Researcher: The target is CoA pyrophosphatase from a Planctomycetota bacterium: MSLPQPDELAARLRAHRAPEAHAPPARRSAVAAVLRTVDEGPEVLLMTRAQHAADPWSGQVSLPGGRRDPGDADLLATAIRETREEAGLDLGVEAELLCRLASVGARARGRVIDMDVTPFVFQVGEVSPAPGPEASELFWLPLARVATGEFDSEYRYERDGLVHRMPCWRFERRVIWGLTYGMLKGLLEVVLTSPRS

The starting nanobody, numbered sequentially along its chain: EVQLVESGGGLVQPGGSLRLSCAASDYTISRYFMGWYRQAPGKGREFVAAIDDRGETDYADSVKGRFTISRDNSKNTVYLQMNSLRAEDTAVYYCAAANIWTGGLIYWGQGTQVTVSS

The predicted pose of the binder on its target:
């Protein structure tokens, strides 16, 4: 699939209206999908979360973001605060907010996690992101190449003695799967769908 | 290696009390949602209680009012206070840890046996 040209891509995002949840859970997080445009098309900023020596599941790839604090006026404020802390970007100054995407549920087996994650899409120009303490690195994922299927792969993990296979993208040495994969698929669906189709 | 170690199980009479502890080694649990599950013989694991990284709690209906989950981040430990124990509370109790950045995966402890019998 081919992505639309940058002006049309931004227009589709600006026109997008995600529904509000009727009864959202008390626990809420927000993330920022920060887009830049390069010659090959749009790229989204991702982070590899900090690795912990004794935790084999640390170091996951995610969008900048985190849990809402009491001082955040809303989830958009959460996304902006977390992106400043984790990626060194002031999205309130350096970015145009394009849209909010539909929230996704972050659930663990048996109710240990019960949380919604809400993505906000921003457009930036020339920026110099820098990792904060919660990020081991930052990188840009080329969405035009994602849309061709170039990175399509499978992620295997074991839970309760069973092997599960999940869709993912493998880009360089990184695996993008789970909630991050799902939220970015939702972003791609918006930009690949004509508003009048 | 990440390990969750449960302790405090044992044999107790109906109406009695036990306090379970779950200590983590080699990593800090302050950013994790913590929980307790239990498994009786021949049954699947069932949710008992959870406490999130900010101290907010949730309980299964069958234990609400009798069990209390708490955490002490300075000791890297989660507790389950079990009061008014009943025979149907007999199970292996497992500590669990998760957050959204683990892709939905849960770390499990090895379990501690609780037996409620006269």
């Amino acid at each position: 699939m081919s992505l639309p040209q940058p002006d049309e891509l931004a227009a589709r995002l600006r026109a997008h209206r995600a529904p509000e949840a009727h009864a959202p859970p008390a626990r809420r997080s927000a993330v920022a999908a920060v887009l830049r445009t390069v010659d090959e098309g749009p790229e989204v900023l991702l982070m590899t979360r900090a690795q912990h020596a004794a935790d084999p599941w640390s170091g996951q790839v995610s969008l900048p973001g985190g849990r809402r604090d009491p001082g955040d006026a809303d989830l958009l404020a959460t996304a902006i605060r977390e992106t400043r802390e984790e990626a060194g970007l002031d999205l309130g100054v350096e970015a145009e907010l394009l849209c909010r995407l539909a929230s996704v549920g972050a659930r663990a087996r048996g109710r240990v996690i019960d949380m919604d994650v809400t993505p906000f899409v921003f457009q930036v120009g020339e920026v110099s992101p820098a990792p904060g303490p919660e990020a081991s690195e930052l990188f840009w994922l080329p969405l035009a190449r994602v849309a061709t299927g170039e990175f399509d792969s499978e992620y295997r993990y074991e839970r309760d003695g069973l092997v599960h296979r999940m869709p993912c993208w493998r880009f360089e040495r990184r695996v993008i799967w789970g909630l991050t994969y799902g939220m970015l698929k939702g972003l791609l669906e918006v930009v690949l769908t004509s508003p009048r189709s | 290696e990440v390990q969750l170690v449960e302790s405090g199980g044992g044999l107790v009479q109906p109406g009695g009390s036990l306090r379970l502890s779950c200590a983590a080694s080699d990593y800090t649990i302050s950013r994790y949602f913590m929980g307790w599950y239990r498994q009786a013989p021949g049954k699947g694991r069932e949710f008992v209680a959870a406490i999130d990284d900010r101290g907010e709690t949730d309980y299964a209906d069958s234990v609400k009012g009798r069990f209390t989950i708490s955490r002490d981040n300075s000791k890297n430990t989660v507790y389950l206070q079990m009061n008014s124990l009943r025979a149907e509370d007999t199970a292996v109790y497992y500590c669990a840890a998760a957050n959204i950045w683990t892709g939905g995966l849960i770390y499990w402890g090895q379990g501690t046996q609780v037996t409620v019998s006269s």

Modeller: Every structure and binding outcome here is a computational prediction, not an assay result.

Researcher: In the binder's CDR3, N99 grazes target I113, W101 rests against target R49 and S62, and Y107 contacts target W57 and hydrogen-bonds to D55. How would you categorise N99H+W101Y+Y107G?

Modeller: As affinity-reducing, in the prediction. No reliable pose emerges, so lost aromatic packing is only a possible explanation.

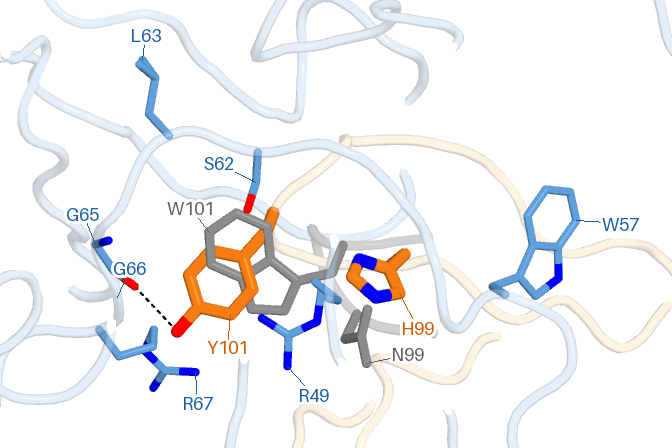
W101Y+N99H near target R49 and S62, with old side chains gray, new ones orange and target residues blue. Only one of the repeated predictions is pictured each time, with dashes for its possible hydrogen bonds; the discussion ignores those that don't recur across predictions.

Researcher: CDR1's D26 brushes target A54, CDR2's D53 salt-bridges target R67, and CDR3's L105 lies against target W57 and Y157. Which binds more tightly, D26E+D53L+L105R or the reference, our best design so far?

Modeller: The reference, by a large predicted margin. The variant's placement is uncertain; removing a salt bridge and putting charge into hydrophobic packing could both cost.

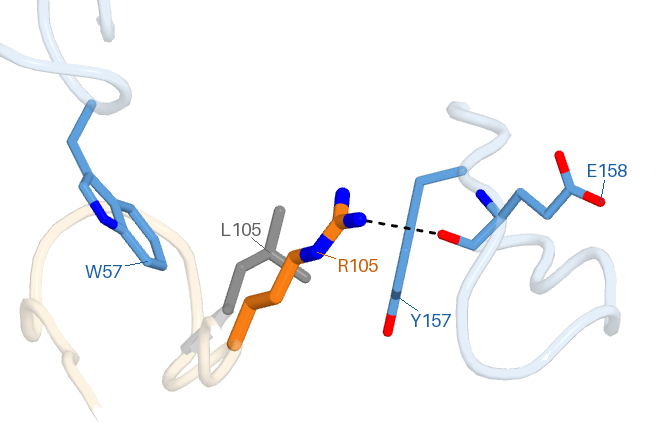
L105R beside target W57 and Y157.

Researcher: CDR1's F33 contacts target R27, V112, I113 and M115. Before I order D26G+F33H, does it hurt binding?

Modeller: No, it's predicted to be essentially neutral, so the reference stays. H33 keeps only the I113 packing, but new contacts with target A54 and P56 may compensate.

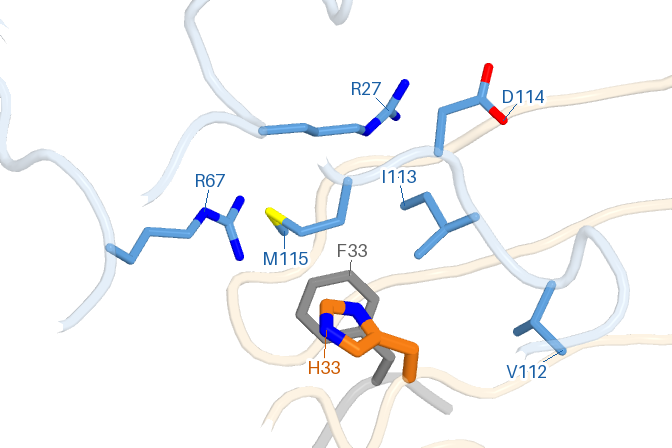
F33H among target R27, V112, I113 and M115.

Researcher: Categorise D53E+N99W, which changes the salt-bridge partner of target R67 and the asparagine skimming I113.

Modeller: Predicted affinity-enhancing, and it becomes the reference. E53 keeps the bridge, while W99 reaches target R49, W57 and Q60. The large ring plausibly fills unused space, though neither substitution is tested alone.

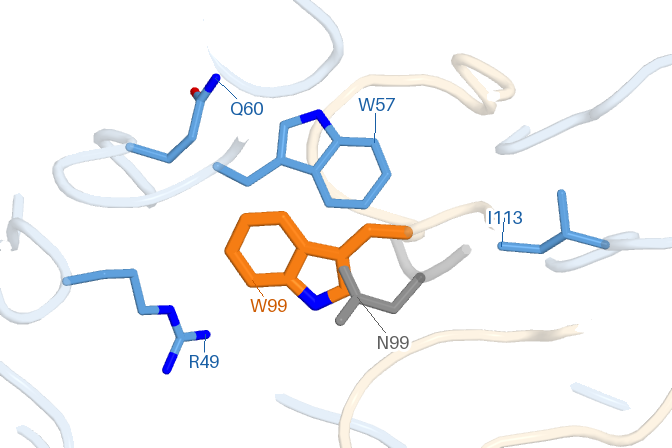
N99W with target R49, W57 and Q60.

Researcher: CDR1's G35 grazes target V112. In CDR2, D52 salt-bridges target R27 and R67, while R54 pairs with target D69 and hydrogen-bonds to R68's backbone. Does G35S+D52G+R54K or the reference bind more tightly?

Modeller: The reference is predicted to be far tighter. There is no dependable pose, but losing the acid between two target arginines is a likely contributor.

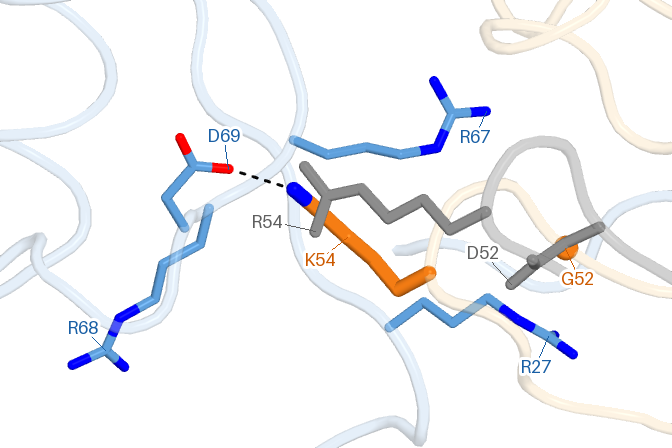
R54K+D52G near target R27, R67, R68 and D69.

Researcher: CDR2's D58 salt-bridges target R111, and CDR3's A97 lightly touches target W57. Would R54Y+D58N+A97S hurt binding?

Modeller: Yes, predicted binding suffers greatly. No trustworthy pose results; removing the charged partners of target D69 and R111 may be why.

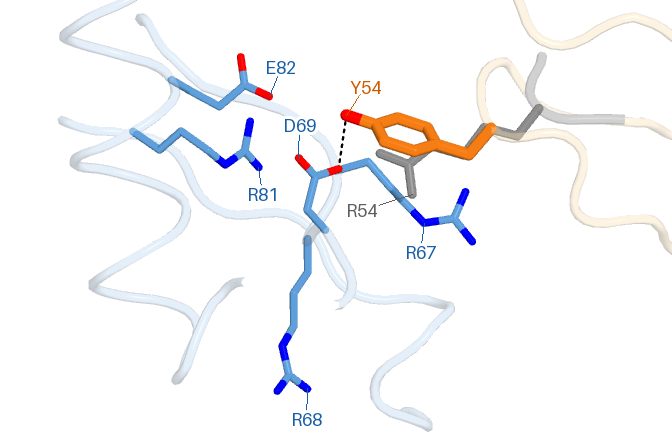
R54Y beside target R67, R68 and D69.

Researcher: CDR1's Y27 lies along target A54, D55 and P56. CDR3's W99 meets target R49, W57 and Q60, and Y107 now contacts target P56 and W57. How does Y27S+W99Y+Y107V classify?

Modeller: As affinity-enhancing in the model, so it is carried forward. S27 hydrogen-bonds to target A54's backbone, Y99 retains W57 and Q60, and V107 retains W57. Binder W101 gains a backbone hydrogen bond with target L179, suggesting that smaller side chains let CDR3 seat better.

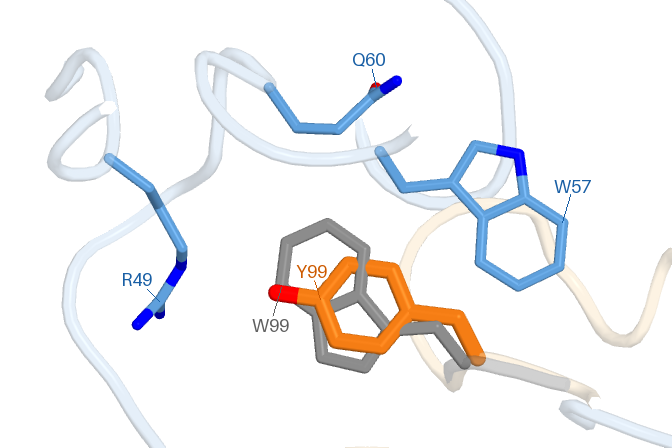
W99Y with target R49, W57 and Q60.

Researcher: CDR1's Y32 hydrogen-bonds to target D55 and leans on W57; CDR3's I100 contacts target A106, M115 and V117. Which is tighter, Y32F+I100V or the reference?

Modeller: The variant, by prediction, making it the new reference. F32 has no steady contact, and V100 keeps A106 and M115. The benefit may be indirect: binder W101 picks up target V117, and binder R31 settles against target R49, hydrogen-bonding to its backbone.

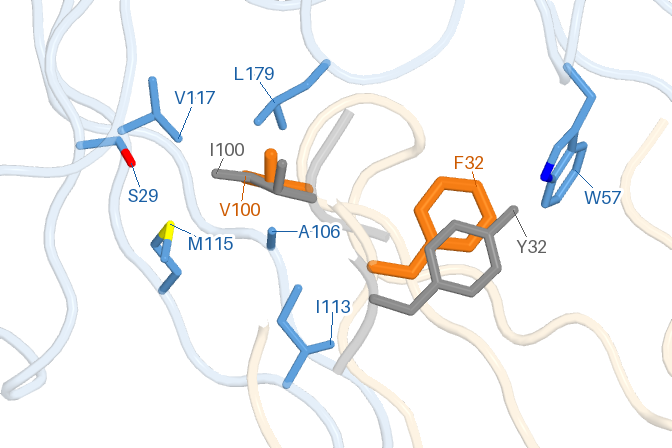
I100V+Y32F with target W57, A106, M115 and V117.

Researcher: Binder S27 now skims target S58, E53 pairs with target R67, and V107 contacts target W57 and R159. Does restoring the starting residues, S27Y+E53D+V107Y, hurt?

Modeller: Yes, computed binding falls sharply. Y27 regains target P56 and D53 keeps the bridge, but Y107 hardly reaches W57, and binder R31 trades target R49 for E134. The bulkier tyrosines may unsettle the loops.

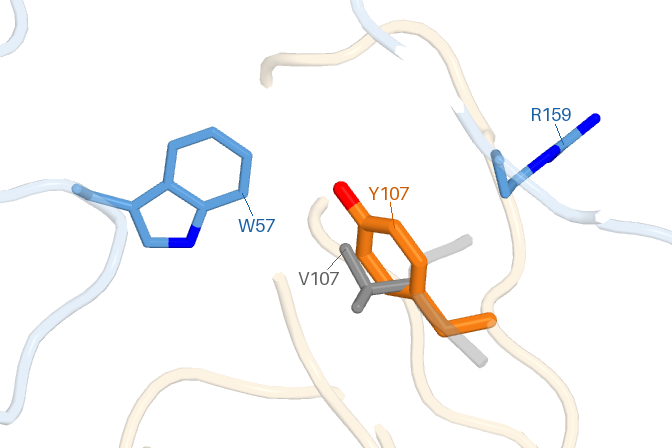
V107Y beside target W57 and R159.

Researcher: In CDR3, T102 sits against target W57 and W177, and G103 shares a backbone hydrogen bond with target R107. Categorise T102G+G103I.

Modeller: Strongly affinity-reducing, as modelled. The binder shifts, both new residues make only glancing contact, and the R107 bond disappears. The loop may need a backbone shape that glycine at 103 adopts most easily.

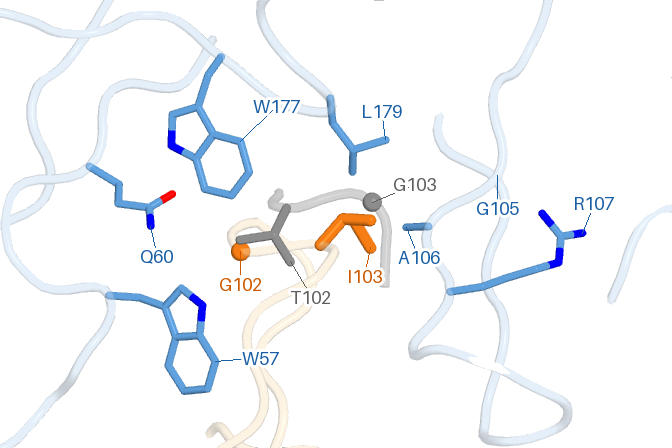
G103I+T102G near target W57, R107 and W177.

Researcher: D52W+G103W replaces that glycine and the acid bridging target R27 and R67. Which binds more tightly, variant or reference?

Modeller: The reference, by a wide computed margin. Without a credible pose, I can only infer that the tryptophans crowd the interface while the salt bridges are lost.

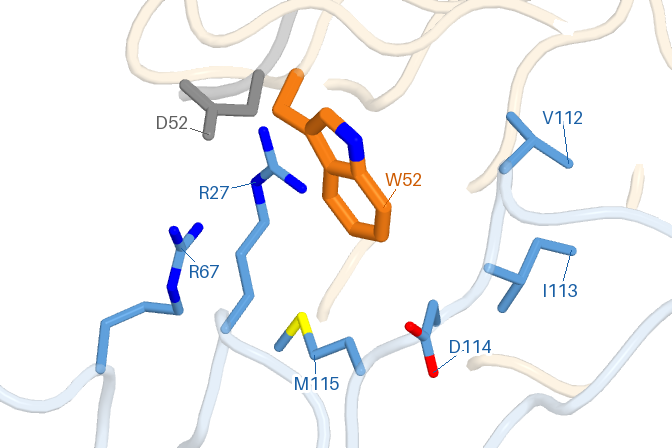
D52W near target R27 and R67.

Researcher: Binder R54 pairs with target D69 but sits near the like-charged R67; binder D58 pairs with target R111. Before I order R54E+D58N, does binding suffer?

Modeller: Yes, severely, in the prediction. E54 bridges to R67 but now faces negative D69. N58 loses its bridge, and binder Y59 its backbone bond to R111. One new charge pair apparently cannot repay those losses.

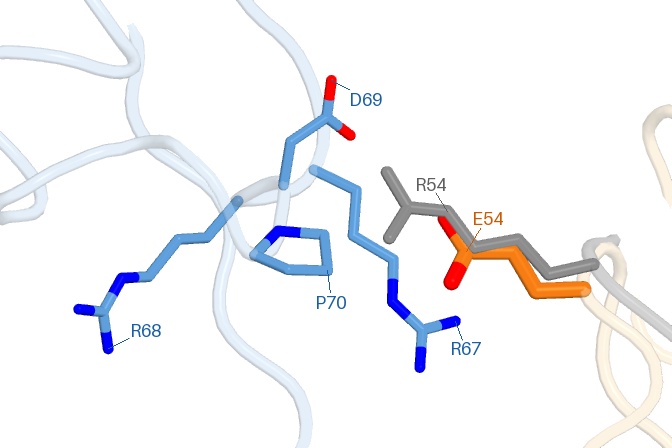
R54E beside target R67 and D69.

Researcher: Next to binder G103, which bonds to target R107, G104 brushes target A106, R107, A108 and I113. Which category fits G103K+G104I?

Modeller: Affinity-reducing, with a large predicted loss. K103 hydrogen-bonds to target Q60 and contacts W177, while I104 meets target A106, A108, I113 and L179. Yet the R107 bond goes and binder Y99 leaves Q60, so the added contacts may displace more valuable ones.

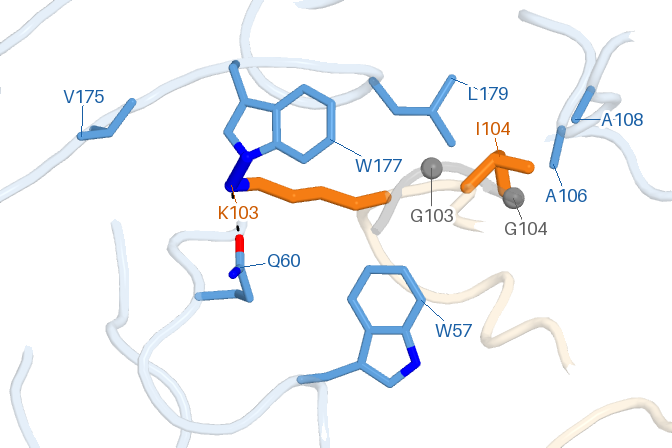
G103K+G104I near target Q60, A108 and W177, with the old binder overlaid on the new pose.

Researcher: T102H+G103V again alters the threonine against target W57 and W177 and the glycine bonded to R107. How does it compare with the reference?

Modeller: The reference is expected to bind far more tightly. H102 keeps both tryptophans and adds target Q60; V103 contacts target A106, R107, A108 and I113 but lacks the backbone bond. Glycine seems important here, although it is never replaced alone.

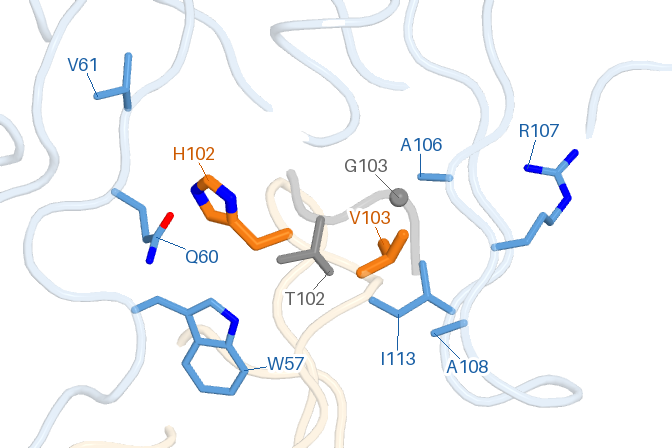
T102H+G103V with target W57, Q60 and R107.

Researcher: CDR3's A98 rests on target I113, V100 on target A106 and M115, and CDR2's E53 bridges to target R67. Would E53D+A98L+V100I hurt?

Modeller: Yes, predicted binding drops steeply. D53 and I100 keep those partners, but L98 moves to target A108 and the binder shifts. Leucine may be too large for alanine's space.

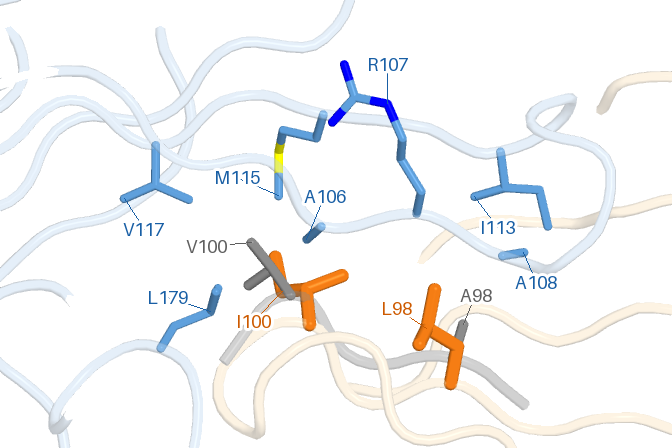
V100I+A98L near target A106, A108, I113 and M115.

Researcher: Which design is best overall?

Modeller: The one from round eight, carrying Y27S+Y32F+D53E+N99Y+I100V+Y107V. It is predicted to bind far better than the start, with moderate confidence in its interface: EVQLVESGGGLVQPGGSLRLSCAASDSTISRFFMGWYRQAPGKGREFVAAIDERGETDYADSVKGRFTISRDNSKNTVYLQMNSLRAEDTAVYYCAAAYVWTGGLIVWGQGTQVTVSS

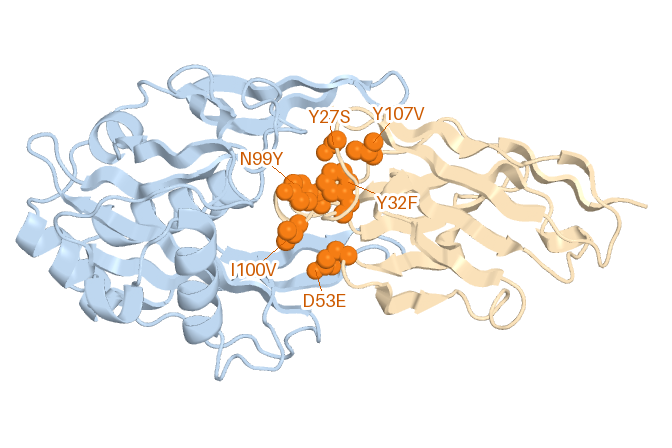
The final complex, with the target pale blue, the binder pale orange and side chains differing from the start as orange spheres.

Researcher: What does this target want from a binder?

Modeller: The predictions favor CDR2 acids at 52, 53, 56 and 58 facing target R27, R67 and R111, with arginine at 54 for target D69. Binder aromatics F33, Y37 and F47 cover much of the target stretch from R109 to M115, and binder R31 holds target R49.

In CDR3, they favor aromatics at 99 and 101 near target Q60, compact residues at 98, 100, 102 and 107, leucine at 105 against the target's aromatic rings, and glycines at 103 and 104. They disfavor removing CDR2's charges or adding bulk at those glycines, even when that creates contacts. Because the substitutions come in groups, each single-position preference remains an inference.